# Mutating a nanobody against a bacterial DUF4145 domain

Target, a bacterial DUF4145 domain-containing protein: MQGVMLGQLNTLKHDIENDLIFNLEKQTIGSVVADFLSLAKVSIEEKNKDVAAVLASAAIEDALKRYALLNGLEISEKKMDEVVNAIKSVGLLKGPQASLLSAYVKTRNKAFHAEWDNLETPEVKSLISFTEEFILKNLS

Starting nanobody (VHH): QVQLQESGGGLVQPGGSLRLSCAASGDIRNFKLMGWYRQSPGKQRELVATIIFEYFIFHVYSVKGRFTISRENAKNAWYLQMNSLKPEDTGVYYCHAIDRGYRSSWGQGTQVTVSS

Computed backbone of the complex, before any changes:
Amino acid sequence: MQGVMLGQLNTLKHDIENDLIFNLEKQTIGSVVADFLSLAKVSIEEKNKDVAAVLASAAIEDALKRYALLNGLEISEKKMDEVVNAIKSVGLLKGPQASLLSAYVKTRNKAFHAEWDNLETPEVKSLISFTEEFILKNLS
Amino acid sequence: QVQLQESGGGLVQPGGSLRLSCAASGDIRNFKLMGWYRQSPGKQRELVATIIFEYFIFHVYSVKGRFTISRENAKNAWYLQMNSLKPEDTGVYYCHAIDRGYRSSWGQGTQVTVSS
């Protein structure tokens, strides 16, 4: 079934220029983020914190950029800190998620810069959980 | 359980190139993840590059633009093309996979040494 879905996705990308194609691509991207988080949890169970951190970091970055775009923010070419600041400055993120977001962007930066010695498993687990909650609250 | 075997390591001068290969004993089309790690002397094994769900490719920033991970389903293999090698790239390189059953497998490692 996944191979058939991937084949259909390739066909839909060929047709992408319509509002319908945009909506289907949005759903496909959401499914990819969910797959990344599932594999991140498996990677934690296999004691592969580096892979788990990469997956969770890609997921939170994608989720934040999608949230900003869905709410009309211009984020092309912006760094993650700039995306986070844009979301906060217009009041799109409040409460505990807003308070913790900078810490999780730091976790993401450690992963992308291969600072594995400064990146512990509990921190990665927290990033996974935060990303799941963010998606549920803001993108479902 | 899939068996993995690396090849292609060796001694190379700075600025040189190597191509690592990871051969798998089974069909890689349905793997969730395949990748390369390296272990420098005195350090823990660290991720270098990975292909996830056949379509997401990630390289750590220190190798981006110099290393390229790729796959060849017909040969049940994936590769790490390493260009513009630096002494800090020296280490043992391991291939890694998570198969369709979510089981993790590691190769035995291949030594890459970048030295004058």
């Amino acid at each position: 079934m996944q191979g058939v879905m991937l084949g259909q996705l390739n066909t839909l990308k060929h047709d992408i220029e319509n509002d319908l194609i945009f909506n289907l691509e949005k759903q496909t991207i959401g499914s990819v983020v969910a797959d990344f988080l599932s594999l991140a949890k498996v990677s934690i169970e296999e004691k592969n914190k580096d892979v788990a951190a990469v997956l969770a970091s890609a997921a939170i970055e994608d989720a934040l950029k999608r949230y900003a775009l869905l709410n009309g923010l211009e984020i092309s070419e912006k760094k993650m800190d700039e995306v986070v600041n844009a979301i906060k400055s217009v009041g799109l993120l409040k409460g505990p998620q807003a308070s913790l977001l900078s810490a999780y962007v730091k976790t993401r930066n450690k992963a992308f810069h291969a600072e594995w010695d400064n990146l512990e498993t509990p921190e990665v687990k927290s990033l996974i959980s935060f990303t799941e909650e963010f998606i549920l609250k803001n993108l479902s | 359980q899939v068996q993995l075997q690396e090849s292609g390591g060796g001694l190379v001068q700075p600025g040189g190139s190597l191509r690592l290969s990871c051969a798998a004993s089974g069909d890689i089309r349905n793997f969730k993840l395949m990748g390369w790690y390296r272990q420098s002397p005195g350090k823990q094994r660290e991720l270098v590059a990975t292909i996830i769900f056949e379509y997401f490719i990630f390289h750590v920033y220190s190798v981006k633009g110099r290393f390229t991970i790729s796959r060849e389903n017909a040969k049940n293999a994936w590769y790490l093309q390493m260009n513009s090698l630096k002494p800090e790239d020296t280490g043992v390189y391991y291939c890694h996979a998570i198969d369709r059953g979510y089981r993790s497998s590691w190769g035995q490692g291949t030594q890459v040494t970048v030295s004058s």

The site under study is largely helical. It includes the target's hydrophobic Phe36, Leu39, Val42, Val51, Val54, Leu55 and Phe112, along with acidic residues such as Glu45, Glu46 and Asp50. All structures and binding effects here are computed by a model, not measured.

Residues are numbered sequentially along each chain, without an antibody numbering scheme. Each candidate is built on the baseline, the best design so far, and replaces it only if predicted to bind better.

## CDR2 and the helical face

The first candidate has tryptophan in place of Phe56 in CDR2 and arginine in place of Tyr102 in CDR3. The model cannot place the starting nanobody reliably, so neither old residue has known contacts. The pair is flagged as probably binding far more tightly, and becomes the baseline. Trp56 packs against the target's Phe36, Val54 and Ala58, and Arg102 against its Val42. The larger indole ring plausibly anchors CDR2 on this hydrophobic patch, although the two effects cannot be separated here.

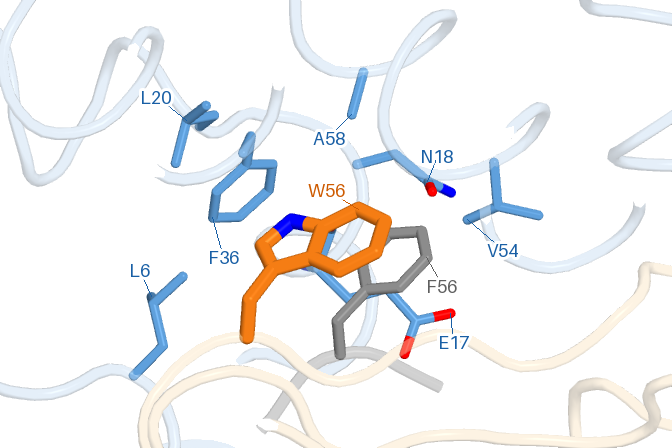
Tryptophan in place of Phe56 near the target's Phe36, Val54 and Ala58, with the old side chain gray, the new one orange and target residues blue. In every panel, a dashed line is a polar contact in that particular model; the text counts only contacts that most of the models share.

Next, glutamine replaces the binder's Phe58, which rests on the target's Val54 and Phe112. The predicted outcome is much looser binding. No reliable pose remains, probably because a flexible, polar amide substitutes poorly for a ring between nonpolar side chains.

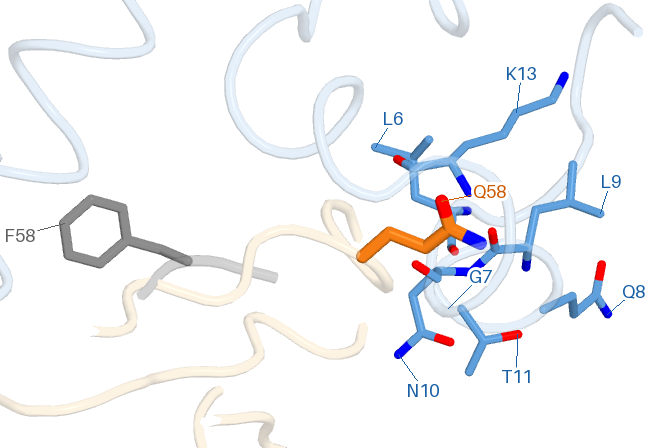
Glutamine in place of Phe58, overlaid on the baseline pose, with the target's Leu6 to Thr11 and Lys13.

## CDR3 and CDR1 near the target's Leu39 and Val42

Leucine is tried in place of Ile98, a CDR3 residue lying against the target's Leu39. Per the model, this probably raises affinity, and the mutation is carried forward. Leu98 packs on the target's Val42. The two side chains are equal in size, so the gain likely reflects shape: leucine branches farther from the backbone.

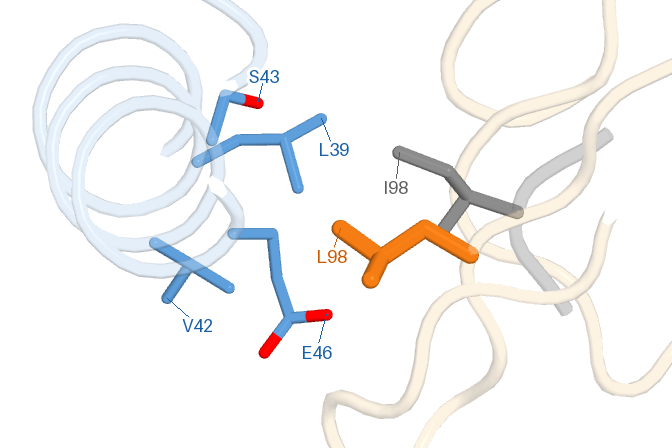
Leucine in place of Ile98 beside the target's Leu39, Val42, Ser43 and Glu46.

Arginine then replaces Leu98 at that contact with Val42. The model flags this candidate as probably far weaker than the baseline. Arg98 still meets Val42 and forms a salt bridge with the target's Glu46, but the pose shifts, and the binder's framework Leu47 loses its packing and backbone hydrogen bond with the target's Asp50. The new ion pair apparently cannot repay the disturbance elsewhere.

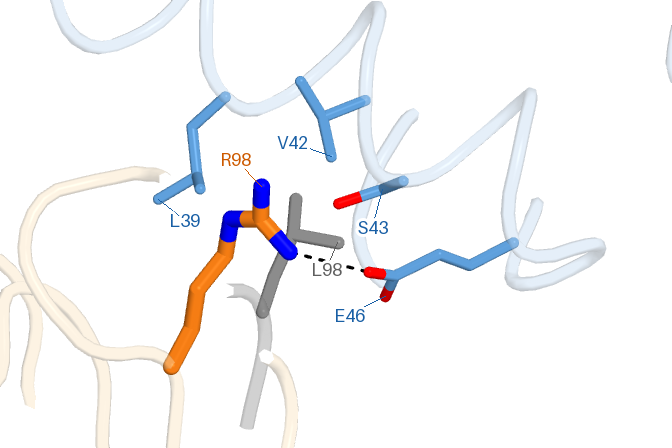
Arginine in place of Leu98 beside the target's Leu39, Val42, Ser43 and Glu46.

Another candidate has leucine in place of Lys32 in CDR1 and valine in place of Leu98. The old residues pack on the target's Leu39 and Val42, respectively. Binding is likely much looser in the prediction. Neither new side chain holds a steady contact, the pose moves, and the binder's Leu47 again leaves the target's Asp50. Both replacements are shorter, so lost reach at either position could be responsible.

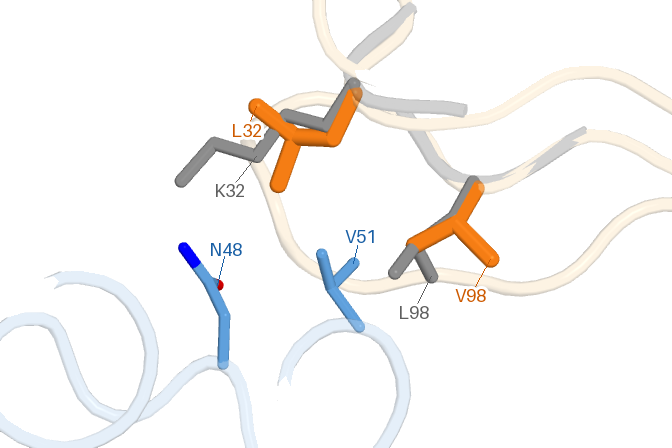
Valine in place of Leu98 and leucine in place of Lys32, with the old binder overlaid on the new pose near the target's Asn48 and Val51.

Tyrosine in place of Leu33, which contacts the target's Leu39 and Val51, is combined with threonine in place of Leu98, over the target's Val42. Per the model, affinity probably falls sharply. The complex has no dependable pose. Tyrosine may crowd a space suited to leucine, or the small, polar threonine may cover Val42 poorly.

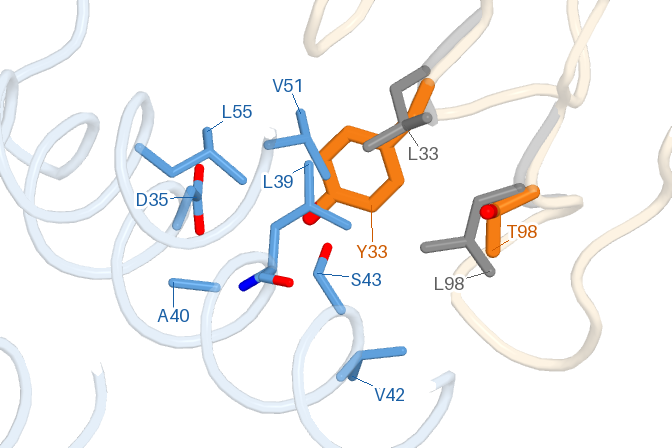
Tyrosine in place of Leu33 and threonine in place of Leu98, overlaid on the baseline pose near the target's Leu39, Val42, Val51 and Leu55.

## CDR3 beside the target's Glu45 and Glu46

The binder's Arg102 packs on the target's Val42 and forms a salt bridge with its Glu45, while Ser104 lies against the target's Glu46 and makes a backbone hydrogen bond to it. With glutamine in place of Arg102 and aspartate in place of Ser104, the candidate is flagged as probably much weaker. It adopts a different pose, in which Gln102 hydrogen-bonds to the target's Asn48 and Lys47 backbone, and Asp104 to its Trp116. Removing a positive charge and adding a negative one may drive the loop off the two glutamates.

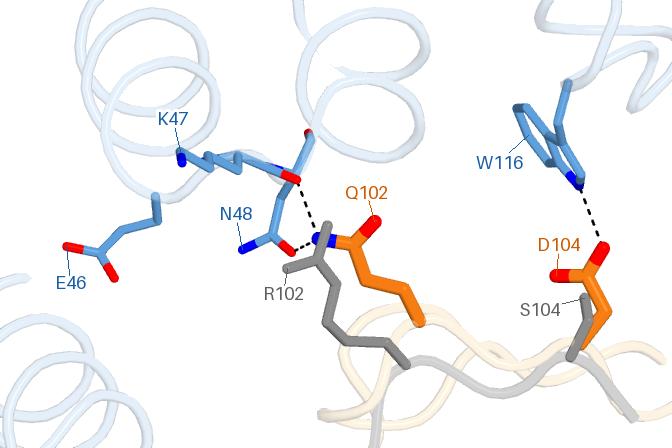
Glutamine in place of Arg102 and aspartate in place of Ser104, with the old binder overlaid on the new pose near the target's Glu46, Lys47, Asn48 and Trp116.

The same contacts are at stake with tyrosine in place of Arg102 and glutamine in place of Ser104. The computed outcome is likely looser binding. Tyr102 packs on the target's Leu39 and Val42, Gln104 hydrogen-bonds to its Asn48, and the binder's Tyr37 gains contact with Val51. However, the links to the target's Glu45 and Glu46 disappear and Leu98 leaves Val42, which may outweigh those additions.

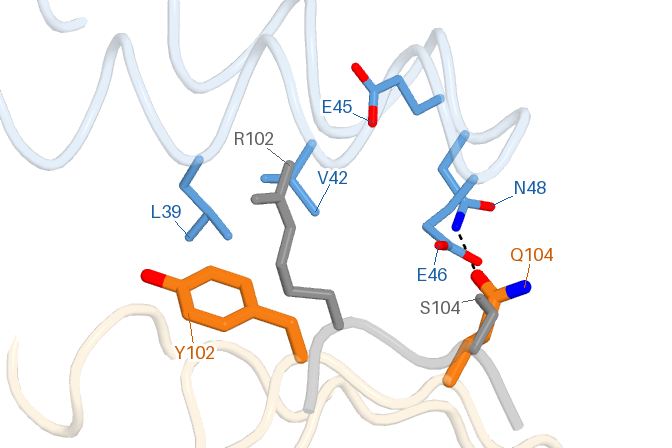
Tyrosine in place of Arg102 and glutamine in place of Ser104 near the target's Leu39, Val42, Glu45, Glu46 and Asn48.

## The hydrophobic face and its rim

Glycine in place of Leu33 is paired with lysine in place of Tyr55. Leu33 covers the target's Leu39 and Val51, whereas Tyr55 only grazes its Val32 and Phe36. Per the model, the pair probably lowers affinity greatly. No pose is settled. Glycine removes a packing side chain and lysine brings charge to a nonpolar patch, and either could explain the loss.

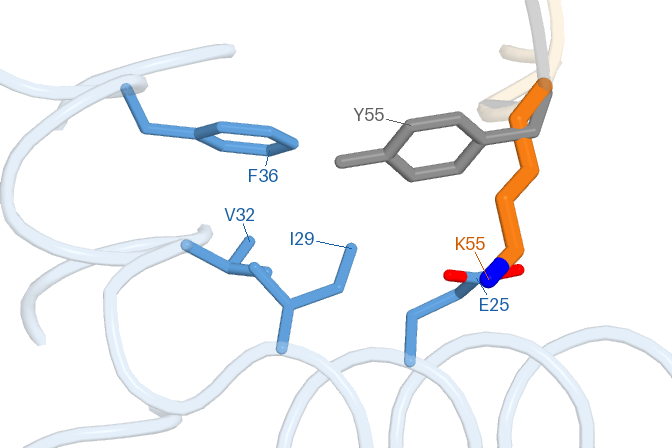
Lysine in place of Tyr55, overlaid on the baseline pose near the target's Glu25, Ile29, Val32 and Phe36.

Glutamate replaces Arg103, a CDR3 residue that just brushes the target's Glu46. This candidate is flagged as probably weaker than the baseline. Glu103 makes no lasting contact, so packing explains little. Reversing a charge near the target's glutamates may add repulsion at a distance.

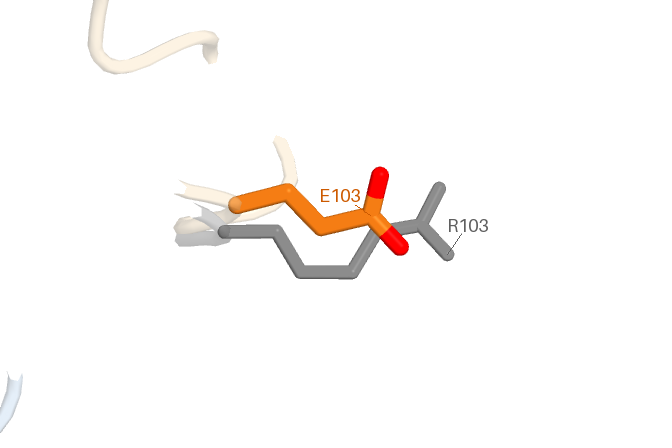
Glutamate in place of Arg103, with no target residue close enough to be drawn.

Leucine is placed at the binder's position 58, where phenylalanine meets the target's Val54 and Phe112. The modelled outcome is much looser binding. As with glutamine, the model finds no convincing pose. Hydrophobicity alone therefore seems insufficient, and the size or flat face of the ring probably matters.

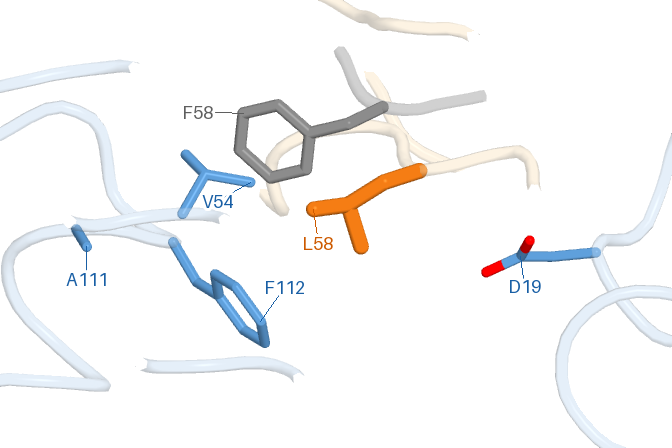
Leucine in place of Phe58 near the target's Asp19, Val54, Ala111 and Phe112.

Two CDR2 mutations come together: valine in place of Ile52, which packs on the target's Phe36 and Leu55, and asparagine in place of Ile57, which has no steady contact. Per the model, they probably boost affinity, and both enter the baseline. Val52 keeps the same partners, while Asn57 lightly touches the target's Asp19. A trimmer side chain at 52 or a polar one at 57 may help, but the contacts change too little to say which.

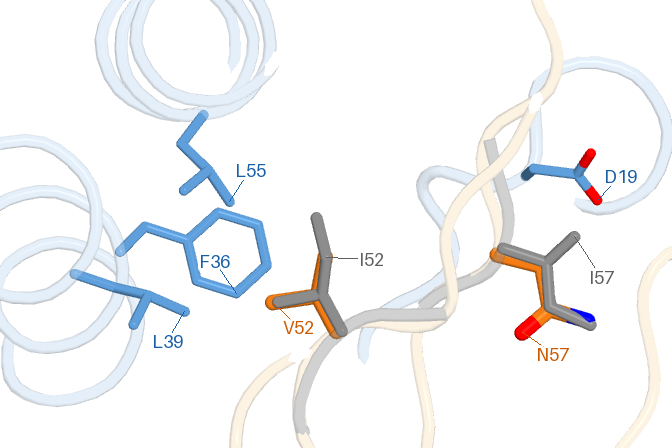
Valine in place of Ile52 and asparagine in place of Ile57 near the target's Asp19, Phe36, Leu39 and Leu55.

## CDR3 over the target's Val42

In this baseline, the binder's Arg102 packs on the target's Val42, and Arg100 has no regular partner. With lysine in place of Arg100 and tyrosine in place of Arg102, predicted binding is probably indistinguishable from the baseline. Lys100 also stays free. Tyr102 covers the target's Leu39 as well as Val42, but Ser104 loses its backbone hydrogen bond to the target's Glu46, and these changes may cancel.

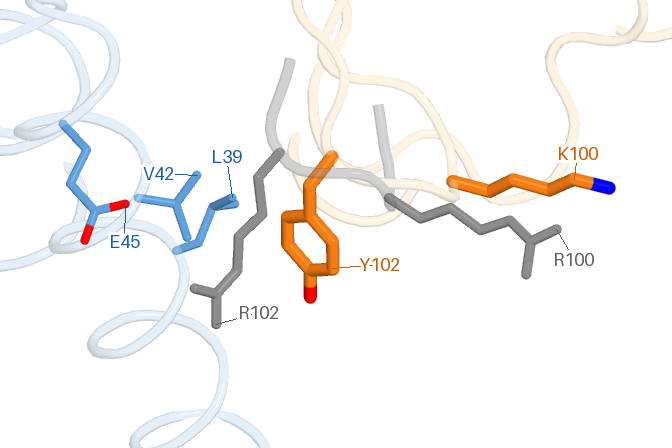
Tyrosine in place of Arg102 and lysine in place of Arg100 near the target's Leu39, Val42 and Glu45.

Tyrosine in place of Arg102, over the target's Val42, is next paired with aspartate in place of the binder's Glu54, which makes no steady contact. The computed outcome is likely on par with the baseline. Asp54 remains unengaged, and CDR3 makes the same trade of packing for a hydrogen bond. The binder's Tyr55 also packs on the target's Leu24 and Val32, to no evident advantage.

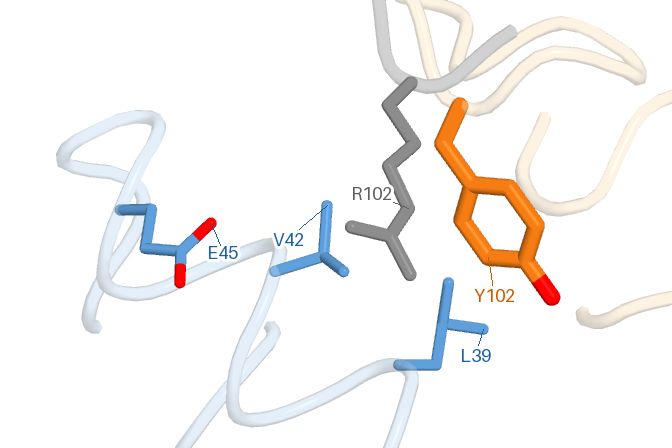
Tyrosine in place of Arg102, from the candidate that also carries Asp54, near the target's Leu39, Val42 and Glu45.

Tyrosine in place of Arg102 is then tested alone at the Val42 contact. Per the model, it probably leaves affinity unchanged, so arginine stays. Tyr102 again spans the target's Leu39 and Val42, Tyr55 reaches its Leu24, and His59 makes a backbone hydrogen bond to its Asn18. Meanwhile Leu98 loses Val42, and Ser104 its backbone bond to Glu46. Since tyrosine is the starting residue, this suggests that Trp56 drove the first gain. It also points to Gln104 in the earlier loss with Tyr102, although both comparisons involve different baselines.

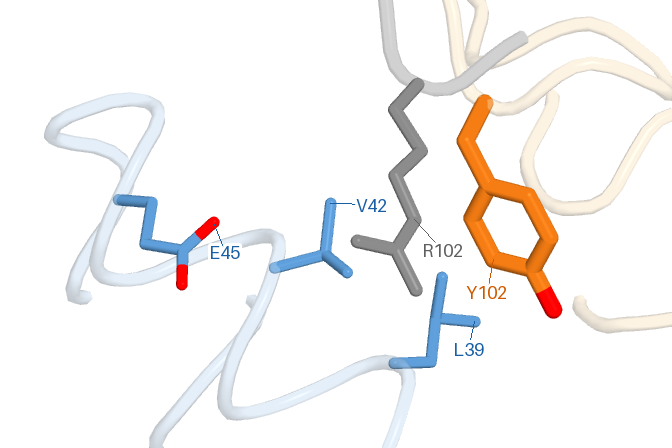
Tyrosine alone in place of Arg102 near the target's Leu39, Val42 and Glu45.

## The flanks of CDR2 and CDR3

Aspartate replaces the binder's His59, which has no steady contact, and tyrosine replaces His96, which skims the target's Asn48. The candidate is flagged as probably binding far more weakly. Asp59 finds no partner, and Tyr96 only grazes the target's Asn48 and Val51. The pose shifts, separating the binder's Leu33 from Val51 and its Tyr37 from Asn48. The larger ring may act as a wedge, though the added charge could also contribute.

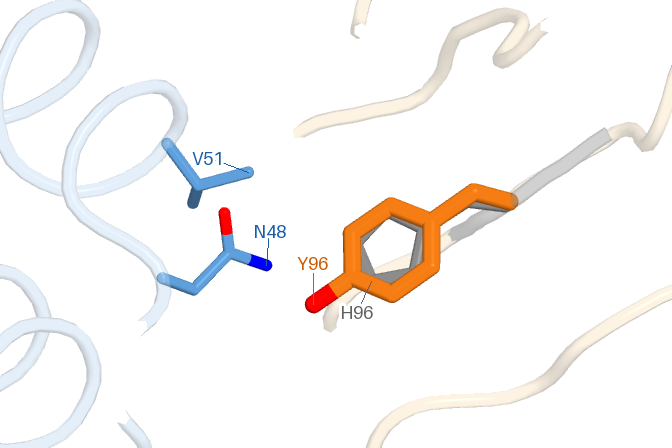
Tyrosine in place of His96, with the old binder overlaid on the new pose near the target's Asn48 and Val51.

Phenylalanine in place of Val52 is combined with tryptophan in place of Phe53. Val52 sits on the target's Phe36 and Leu55, and Phe53 on its Asp35, Phe36 and Leu39. The predicted outcome is much looser binding. Phe52 now meets the target's Val51, Val54 and Leu55, but Trp53 holds no contact. The binder's Tyr55 gains Val32, while its Leu47 loses Asp50. Together, the enlarged side chains probably overfill a closely fitted region.

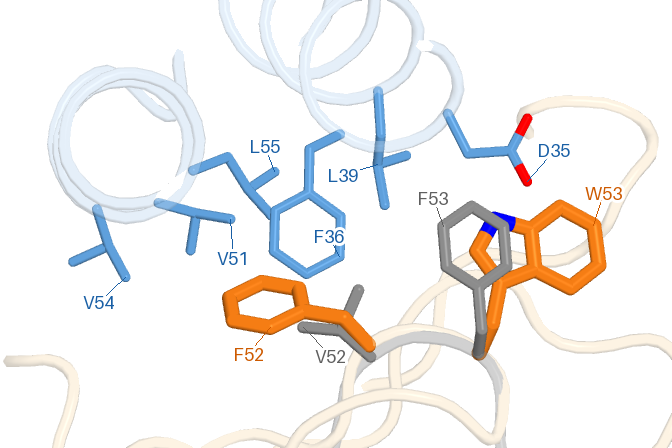
Phenylalanine in place of Val52 and tryptophan in place of Phe53 near the target's Asp35, Phe36, Leu39, Val51, Val54 and Leu55.

Valine replaces Phe58, the ring against the target's Val54 and Phe112, and glycine replaces Ser104, which hydrogen-bonds to the target's Glu46 through both backbone and side chain. Per the model, affinity probably drops steeply. No trustworthy pose emerges. This fits the other replacements of Phe58, although losing the serine hydroxyl may add to the effect.

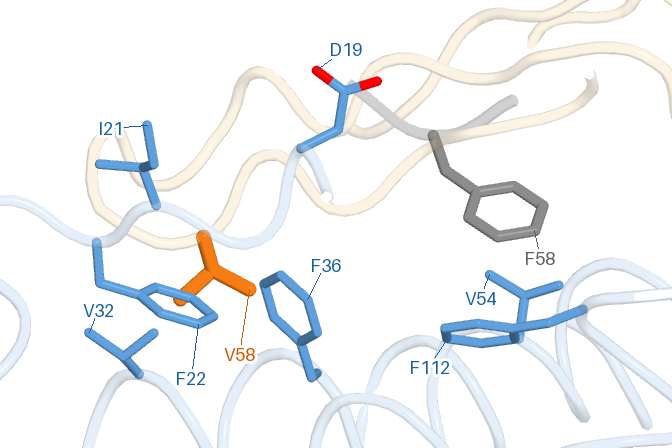
Valine in place of Phe58, overlaid on the baseline pose near the target's Phe36, Val54 and Phe112.

## The resulting interface

The best design carries Val52, Trp56, Asn57, Leu98 and Arg102. It has a confidently modelled interface and is predicted to bind far better than the starting nanobody.

Final sequence: QVQLQESGGGLVQPGGSLRLSCAASGDIRNFKLMGWYRQSPGKQRELVATIVFEYWNFHVYSVKGRFTISRENAKNAWYLQMNSLKPEDTGVYYCHALDRGRRSSWGQGTQVTVSS

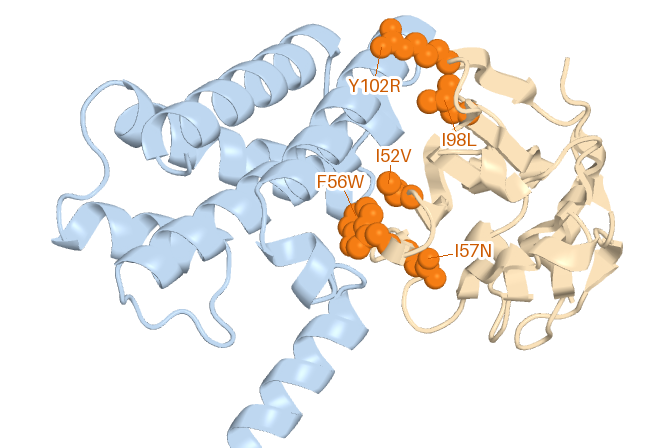
The final complex, with the target pale blue, the binder pale orange and side chains that differ from the start shown as orange spheres.

The predictions favor a binder that covers the target's hydrophobic face with closely sized side chains. In CDR2, that means tryptophan at 56 against Phe36, Val54 and Ala58, and phenylalanine at 58 against Val54 and Phe112. A compact aliphatic residue at 52 and phenylalanine at 53 complete the packing around Phe36. Leucines at 33 and 98, with Lys32, cover the target's Leu39, Val42 and Val51. Position 102 accepts arginine or tyrosine, and serine at 104 supplies hydrogen bonds to the target's Glu46.

The modelled framework contacts, never mutated directly, also appear worth preserving. The binder's Tyr37 meets the target's Asn48, its Leu47 meets Asp50, Val51, Val54 and Trp116, and its Tyr61 meets Phe112 and His113.

The predictions disfavor removing the ring at 58, enlarging 52 and 53 together, and adding negative charge to CDR3 near the target's glutamates. They also argue against salt bridges or hydrogen bonds gained at the cost of moving the binder off its hydrophobic footing.